Designing an antibody Fv against a bacterial BolA-family transcriptional regulator

This site on a bacterial BolA-family transcriptional regulator poses a problem of mixed chemistry. Its strands carry small alanine and threonine side chains beside acidic ones, and the adjoining loop combines leucine and alanine with glycine, aspartate and asparagine. A binder has to cover the nonpolar parts while finding partners for the polar groups it takes out of water.

Target sequence: MAMQAQEIEDLIRAEFPNAKITITDLAGDGNHYAAEVIDESFKGKNRVQQQRAVYAALKGKMDGSNGELHALALTTKAPD

Starting Fv: VH: QVQLVQSGGGLVKPGGSLRLSCAASGFTSSNSSASWIRQAPGKGLEWVSDINGDGSRKEYADFVKGRLTISRDNVKNSMYLHMNSLRVEDTAVYYCARGDKDKLVWGQGTLVTVSA VL: EIVMTQSPGTLSLSPGETATLSCRASQMFSFAFVAWYQQRRGQAPRLLIYGNSYRATDTPDRFRGSGSGTDFILTISRLEPEDFAVYYCQYVSGSTKTFGQGTKLEIK

The predicted pose of the binder on its target:
């Protein structure tokens, strides 16, 4: 079952209620996404710590042998 | 075979309305995301609108907001572009496109001509 | 507003040569991507590349996308007769989608 952009955003929003979240359908096919997550909780954390927190919010749904990880390109940062 | 069959185009006067249809057959999923892209004669491509799988998220290009509305009926495996307040500059071939697994499938295009 | 400018407008080459098609964004955004489409005369467009460099399903490996920031390149190696077509780049970020004006690749 392919994950929809709204599902990705909802999972991230549940763990980061105040984040700025941008989901992009890279191919127009509803199957290949990039996400940018900007959140205050990322201040003082390095990229690995930030990305682990976001991937944890996805509850293993990006753990796919057929490119579920490949289907979501993730960018994280603290607000400016 | 997987295909999109388009219908609903034609000639209409400025200010008029049309509904474009895009019927899917052979798709593995009834709820893949879909798009409309247009191309004026002799011109390039313009993105018009997107709709997600369950129809809860719809996006529109700025130049069509308020005049064009995307919708879908997943029971009929169909997507629509409702066109109102049409202008001469809306004259174009309109393509539907929809994902199926790891492919983006296209219709053959429907000509809309807006002329007095 | 983002404008995508493609160059050259027309590129005349022979089968077997390598085509290099450029696409430039009018602004740099930190979270943006480019897709490339092929359109043969009288046909619907076809997705070739998404996410700057990923080949879509059934895209031959002679098509390669590259670039970042404001400058993006489609390279087509070992041109075949069916590759002579119009190519469009598309800027993609969130809900924003903007096509370039196209590059016509024609047979010399």
């Amino acid at each position: 079952m392919a994950m929809q952009a709204q599902e990705i955003e909802d999972l991230i929003r549940a763990e980061f209620p105040n984040a700025k979240i941008t989901i992009t359908d890279l191919a127009g096919d509803g199957n290949h996404y990039a996400a940018e997550v900007i959140d205050e909780s990322f201040k003082g954390k390095n990229r690995v710590q930030q990305q682990r927190a976001v991937y944890a919010a996805l509850k293993g749904k990006m753990d796919g042998s057929n490119g579920e990880l490949h289907a979501l390109a993730l960018t994280t940062k603290a607000p400016d | 075979q997987v295909q999109l069959v388009q219908s609903g185009g034609g000639l209409v006067k400025p200010g008029g309305s049309l509904r474009l249809s895009c019927a899917a057959s052979g798709f593995t999923s009834s709820n893949s995301s879909a798009s409309w892209i247009r191309q004026a004669p002799g011109k390039g491509l313009e993105w018009v609108s997107d709709i997600n799988g369950d129809g809860s998220r719809k996006e529109y290009a700025d130049f069509v907001k308020g005049r064009l509305t995307i919708s879908r009926d997943n029971v009929k495996n169909s997507m629509y572009l409702h066109m109102n307040s049409l202008r001469v500059e809306d004259t174009a071939v309109y393509y539907c496109a929809r994902g199926d697994k790891d492919k983006l499938v296209w219709g053959q295009g429907t000509l809309v001509t807006v002329s007095a | 507003e983002i404008v995508m400018t493609q160059s050259p407008g027309t590129l005349s080459l022979s089968p077997g040569e390598t085509a290099t098609l450029s696409c430039r964004a009018s602004q740099m955004f930190s979270f943006a991507f480019v897709a490339w489409y092929q359109q043969r005369r009288g046909q619907a467009p076809r997705l070739l590349i998404y996410g700057n460099s990923y080949r879509a399903t059934d895209t031959p490996d002679r098509f390669r996308g590259s670039g970042s920031g404001t400058d993006f390149i489609l390279t087509i190696s070992r041109l075949e007769p069916e590759d002579f077509a119009v190519y469009y780049c598309q800027y993609v970020s969130g809900s924003t989608k903007t096509f370039g004006q196209g590059t016509k690749l024609e047979i010399k």

All structures and binding outcomes here are computed predictions, with no affinity measurement behind them. Numbering is sequential along each chain and follows no antibody scheme. Binder residues are labelled heavy or light, and each design is built on and compared with the best so far, called the reference.

In the starting model, light F31 lies across target T22, A34, A35, E36 and T75. Light F33, L47 and Y50 gather around target L26 and A27, while heavy CDR-H3 meets target D29 and N31.

When light S30D and F31G are introduced into the reference, predicted binding declines sharply. Light S30 only grazes target E36 and K77, whereas the CDR-L1 ring of light F31 covers a broad strand surface. The variant cannot be placed reliably. Losing the ring is a plausible cause, though adding an acid near target E36 may contribute.

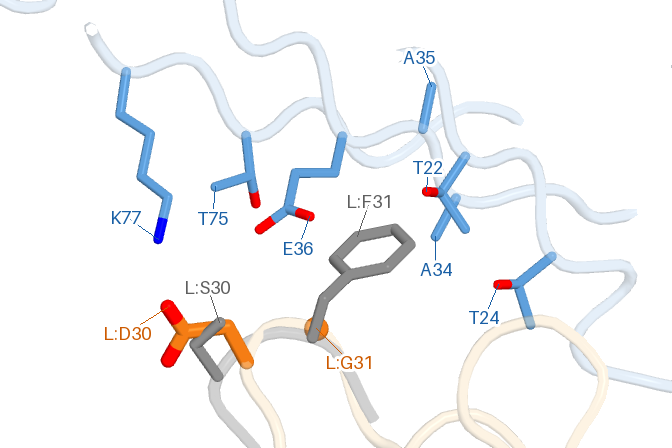
Light S30D and F31G laid onto the reference pose near target T22, A34, E36 and K77, with old side chains gray, new ones orange and target residues blue. Here and below, any dashes link polar atoms that lie close in one sampled model; the text counts only contacts that most of the models share.

Light F31N alone makes predicted binding much weaker. Again no dependable complex emerges. A small polar amide probably cannot replace a flat hydrophobic ring over target A34 and its neighbors.

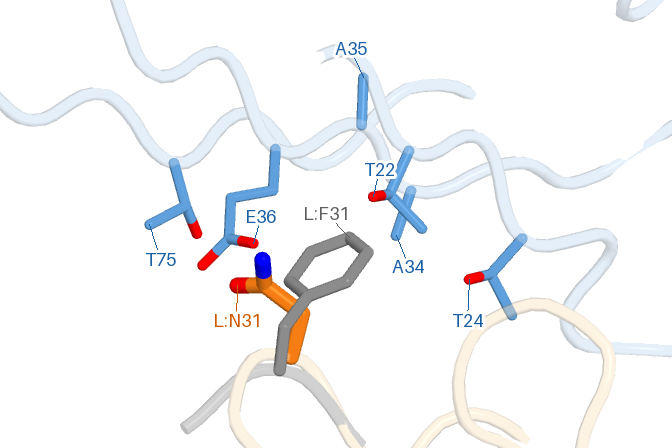
Light F31N laid onto the reference pose near target T22, A34, A35 and E36.

Heavy S33A with light S93T and K97R is predicted to be favorable. In CDR-H1, heavy A33 rests against target D29, which serine only brushed. In CDR-L3, light R97 hydrogen-bonds to the target D25 backbone where lysine had no steady contact, while light 93 stays marginal. The backbones of heavy N31 and G53 also gain hydrogen bonds to target Q4. The credit cannot be divided, and all three mutations enter the reference.

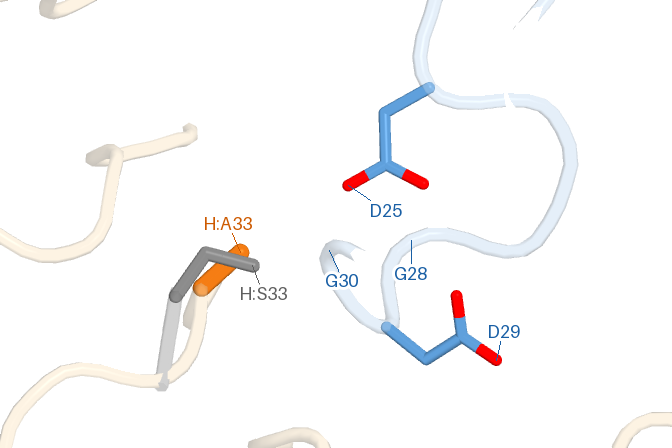
Heavy S33A beside target D25, G28, D29 and G30.

With heavy G53F, heavy D102N and light F33D, predicted binding drops steeply. Before the change, heavy G53 bonds to target Q4, heavy D102 bonds to target N31, and light F33 covers target L26 and A34. Afterward there is no credible pose. A carboxylate should suit that nonpolar patch poorly, but the other mutations could also be responsible.

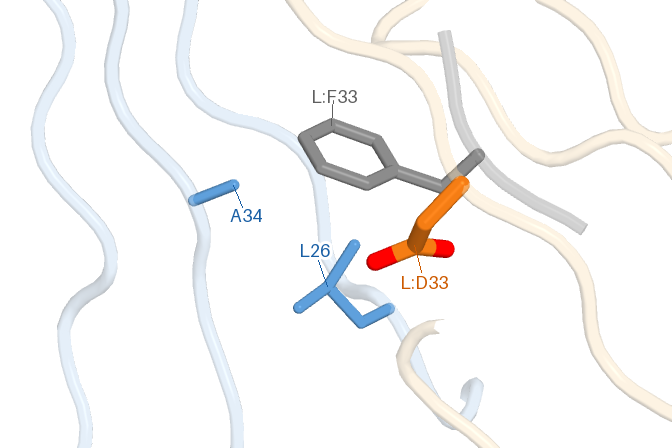
Light F33D laid onto the reference pose near target L26 and A34.

Heavy G53T leaves predicted binding about the same. This CDR-H2 threonine packs against and hydrogen-bonds to target Q4, replacing glycine's backbone bond, while heavy N31 loses its bond to that glutamine. The changes may cancel, and glycine stays.

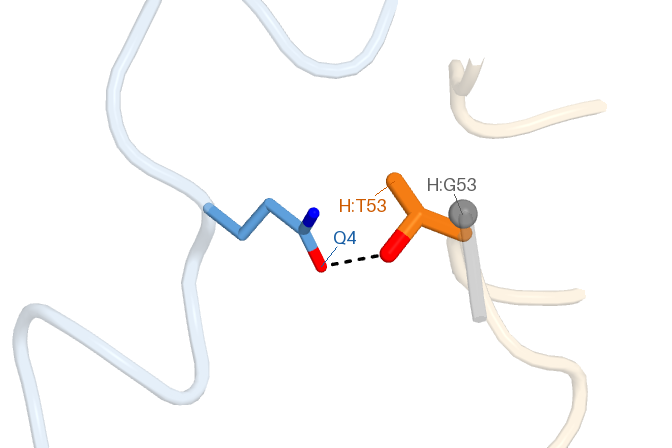
Heavy G53T beside target Q4.

Heavy N52T with light F31R is strongly unfavorable in the prediction. Heavy N52 hardly reaches target Q4, so suspicion falls on exchanging the light F31 ring for a flexible, charged chain. Even with target E36 nearby as a possible partner for arginine, no convincing complex forms.

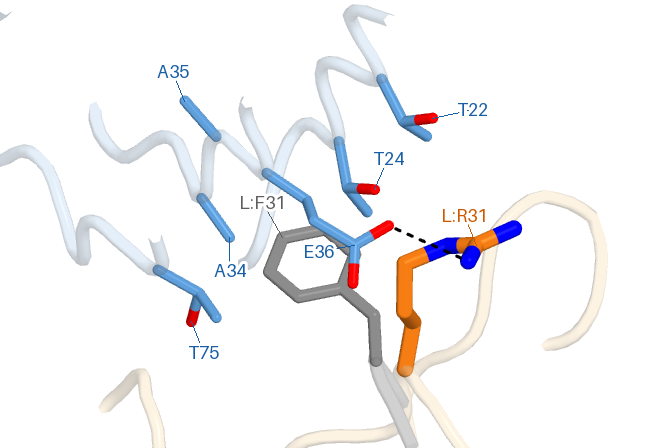
Light F31R near target T22, A34, A35 and E36.

When heavy N52G and light G94S are introduced, predicted binding improves. Heavy 52 remains at the fringe of target Q4. Light S94 restores a backbone hydrogen bond to target T24 that glycine makes in the starting model but has lost in the reference. Serine may steady CDR-L3 by being less flexible, although neither mutation is tested alone. Both are carried forward.

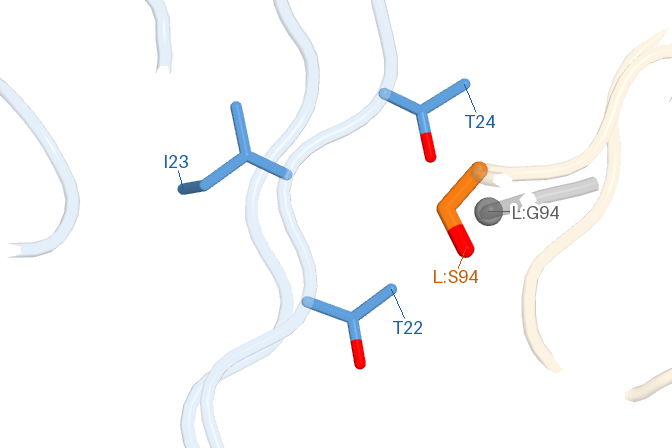
Light G94S beside target T22, I23 and T24.

Light A56Y makes predicted binding stronger. Alanine at this CDR-L2 position has no lasting contact, but tyrosine reaches target A27, D29 and H32 and hydrogen-bonds to D29. A ring with a polar tip appears well matched to this mixed surface, even though light Y50 gives up its hydrogen bond to target H32. The mutation joins the reference.

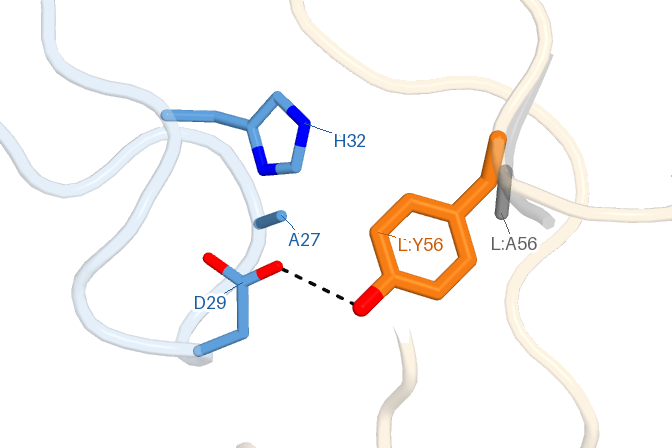
Light A56Y beside target A27, D29 and H32.

For heavy N31Y with light Y50V, the prediction is unfavorable. Heavy Y31 keeps the backbone bond to target Q4 but loses packing on M1. At framework position light 50, valine still meets target L26 and A27 but falls short of H32. Either loss may outweigh the firmer contact between heavy A33 and target D29.

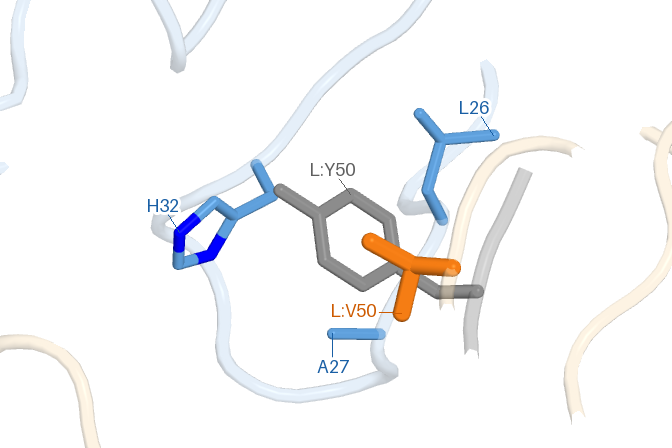
Light Y50V beside target L26, A27 and H32.

When light S94N is introduced, predicted binding holds steady. The backbone bond to target T24 persists, and added packing on T22 brings no evident benefit. The main chain seems to do the work here, and serine is retained.

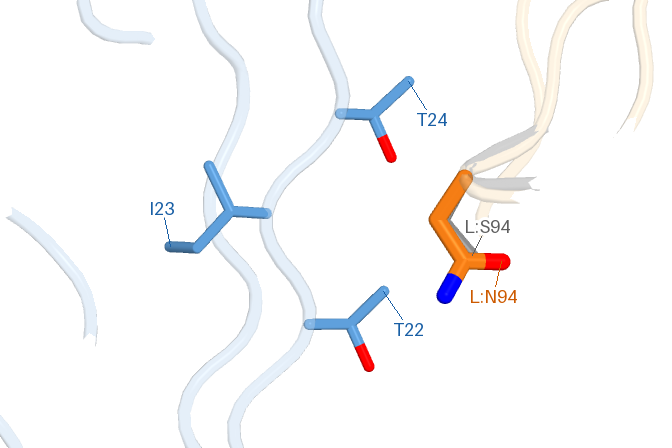
Light S94N beside target T22, I23 and T24.

Heavy A33T and light Y50F make little difference to predicted binding. Phenylalanine keeps tyrosine's packing on target L26, A27 and H32, suggesting that the hydroxyl is dispensable. Heavy T33, unlike the now loosely placed alanine, packs on target G28 and D29 and hydrogen-bonds to D25 and the G30 backbone. Heavy R57, however, loses its bond to target Q6. The reference is unchanged.

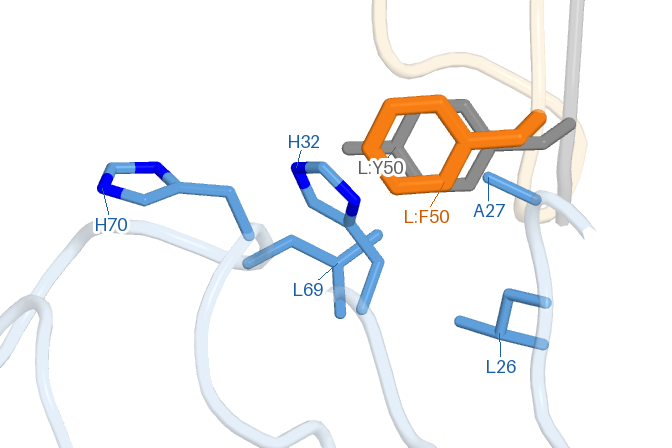
Light Y50F beside target L26, A27 and H32.

Heavy D54K with light Y50Q and Y56Q is predicted to be very unfavorable. Light Q50 preserves the tyrosine's contacts, but light Q56 disengages from the target loop. Heavy K54 still touches target Q4 without the backbone bond, and heavy R57 loses the helix at target A5, Q6 and E9, including its salt bridge to E9. Damage in both regions probably adds up.

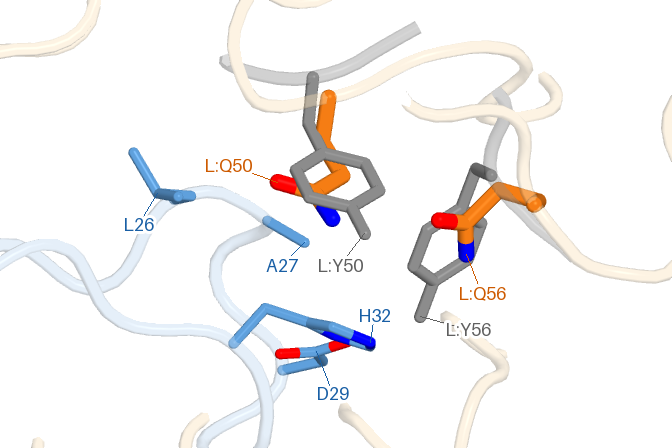
Light Y50Q and Y56Q near target L26, A27, D29 and H32.

With heavy N31S, light S94H and light R97K, predicted binding stays roughly level. Heavy S31 and light H94 keep their backbone bonds to target Q4 and T24, respectively, and the histidine adds packing on T22. Lost are the packing on target M1, the light 97 bond to D25 and the heavy D54 bond to Q4, so none appears indispensable. The mutations are not adopted.

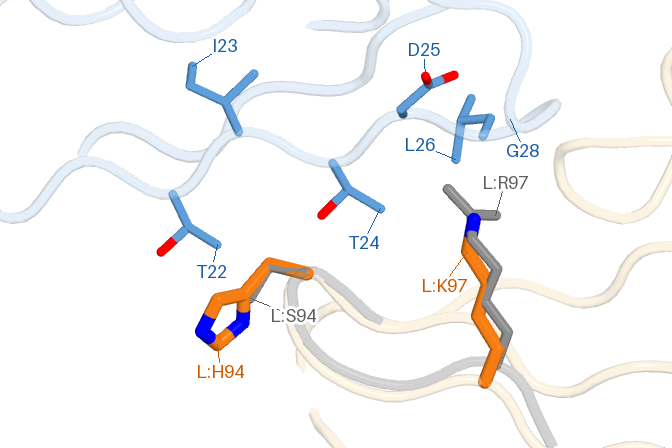
Light S94H and R97K near target T22, T24, D25 and G28.

Heavy S29R and light Y50D make predicted binding far weaker. Heavy S29 has no regular target contact, while light Y50 covers target L26, A27 and H32. The variant has no trustworthy pose. Burying an acid against leucine and alanine is the likelier cause, though it is not isolated.

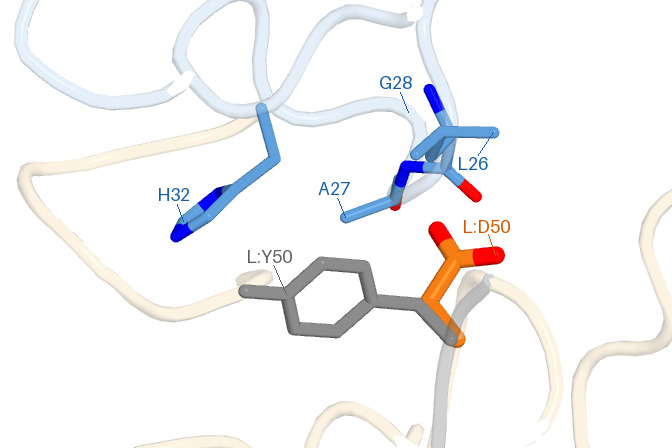
Light Y50D laid onto the reference pose near target L26, A27 and H32.

Heavy D102I with light F31Y and R97K comes out unfavorable in the model. Light Y31 retains the ring's packing and adds a bond to the target A35 backbone. Isoleucine in CDR-H3 cannot make aspartate's hydrogen bonds to target N31 and H70, light K97 loses the D25 bond, and heavy D54 leaves Q4. Since light R97K is tolerated in an earlier combination, heavy D102I is the leading suspect.

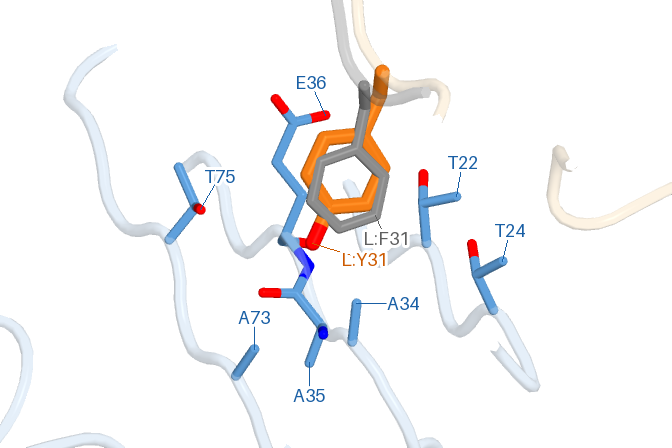
Light F31Y beside target T22, A34, A35 and E36.

When light F31D is introduced, predicted binding declines. Of the ring's contacts with target T22, A34, A35 and E36, only T22 remains, and heavy D54 loses its bond to Q4. Like asparagine, aspartate is probably too short and polar for this surface, and target E36 may repel it.

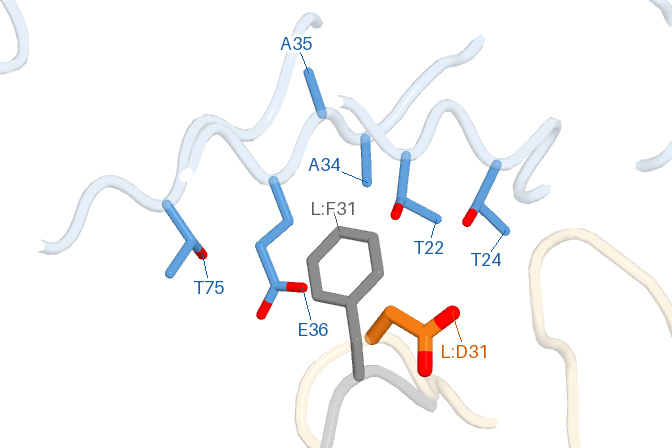
Light F31D near target T22, A34, A35 and E36.

Heavy N31A, D54Y and G99W make predicted binding much weaker. In the reference, heavy N31 and D54 bond to target Q4, and heavy G99 sits just within reach of D29. No reliable pose remains. Tryptophan may crowd the target loop or distort CDR-H3, but the contacts cannot settle the cause.

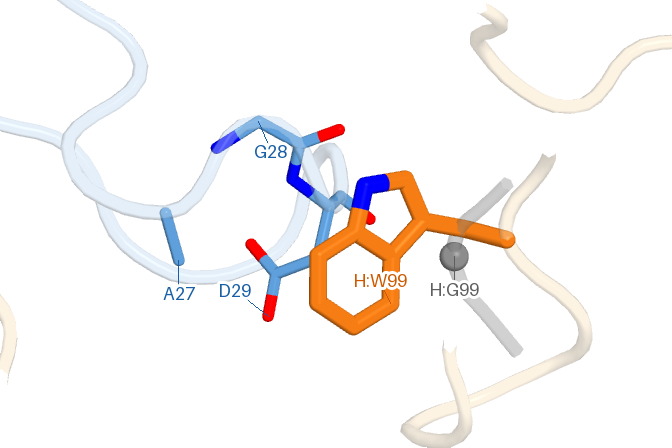
Heavy G99W near target A27, G28 and D29.

Heavy N31Q with light T93D and R97W is predicted to be unfavorable. Heavy Q31 loses target M1 and the bond to Q4, and light W97 no longer bonds to D25. Light D93 only skims target T24, as threonine does. The lost bonds may matter together, as may removing a positive charge and adding a negative one near target D25.

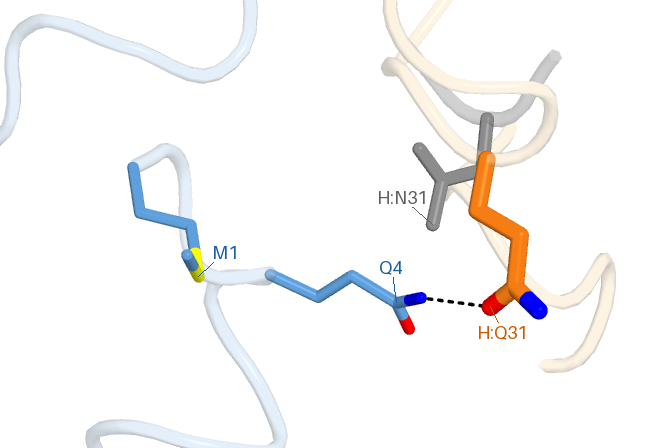
Heavy N31Q near target M1 and Q4.

The best design overall carries heavy S33A and N52G with light A56Y, S93T, G94S and K97R. It is predicted to bind far better than the starting Fv, with a confidently modelled interface.

Final Fv: VH: QVQLVQSGGGLVKPGGSLRLSCAASGFTSSNSAASWIRQAPGKGLEWVSDIGGDGSRKEYADFVKGRLTISRDNVKNSMYLHMNSLRVEDTAVYYCARGDKDKLVWGQGTLVTVSA VL: EIVMTQSPGTLSLSPGETATLSCRASQMFSFAFVAWYQQRRGQAPRLLIYGNSYRYTDTPDRFRGSGSGTDFILTISRLEPEDFAVYYCQYVTSSTRTFGQGTKLEIK

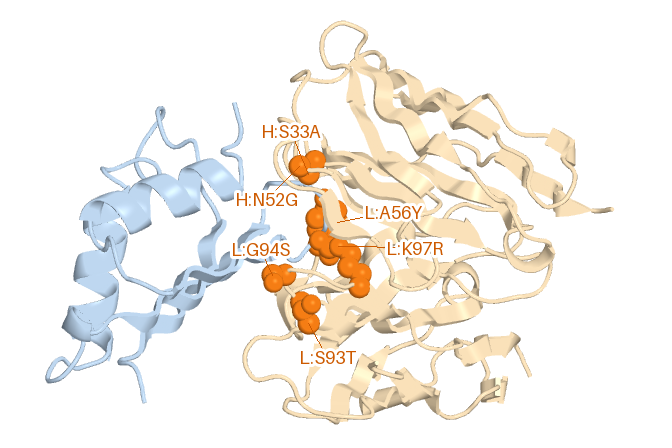
The final complex, with the target pale blue, the binder pale orange and side chains that differ from the start as orange spheres.

Against this target, the predictions favor aromatic cover of the strands and the adjoining loop. The clearest cases are phenylalanine at light 31, over target T22 and A34 to E36, and tyrosine at light 56, reaching target A27, D29 and H32. Evidence from combined mutations also supports phenylalanine at light 33 and tyrosine or phenylalanine at light 50, both against target L26.

Around these rings, the models favor polar partners: heavy D102 for target N31 and H70, heavy R57 for the helix at Q6 and E9, and arginine or lysine at light 97 near D25. Backbone bonds from heavy 31, 53 and 54 hold target Q4, and light 94 bonds to target T24 as serine, asparagine or histidine. The predictions argue against small polar or charged replacements for the rings, acids in particular, and less firmly against bulky aromatics at the glycines heavy 53 and 99.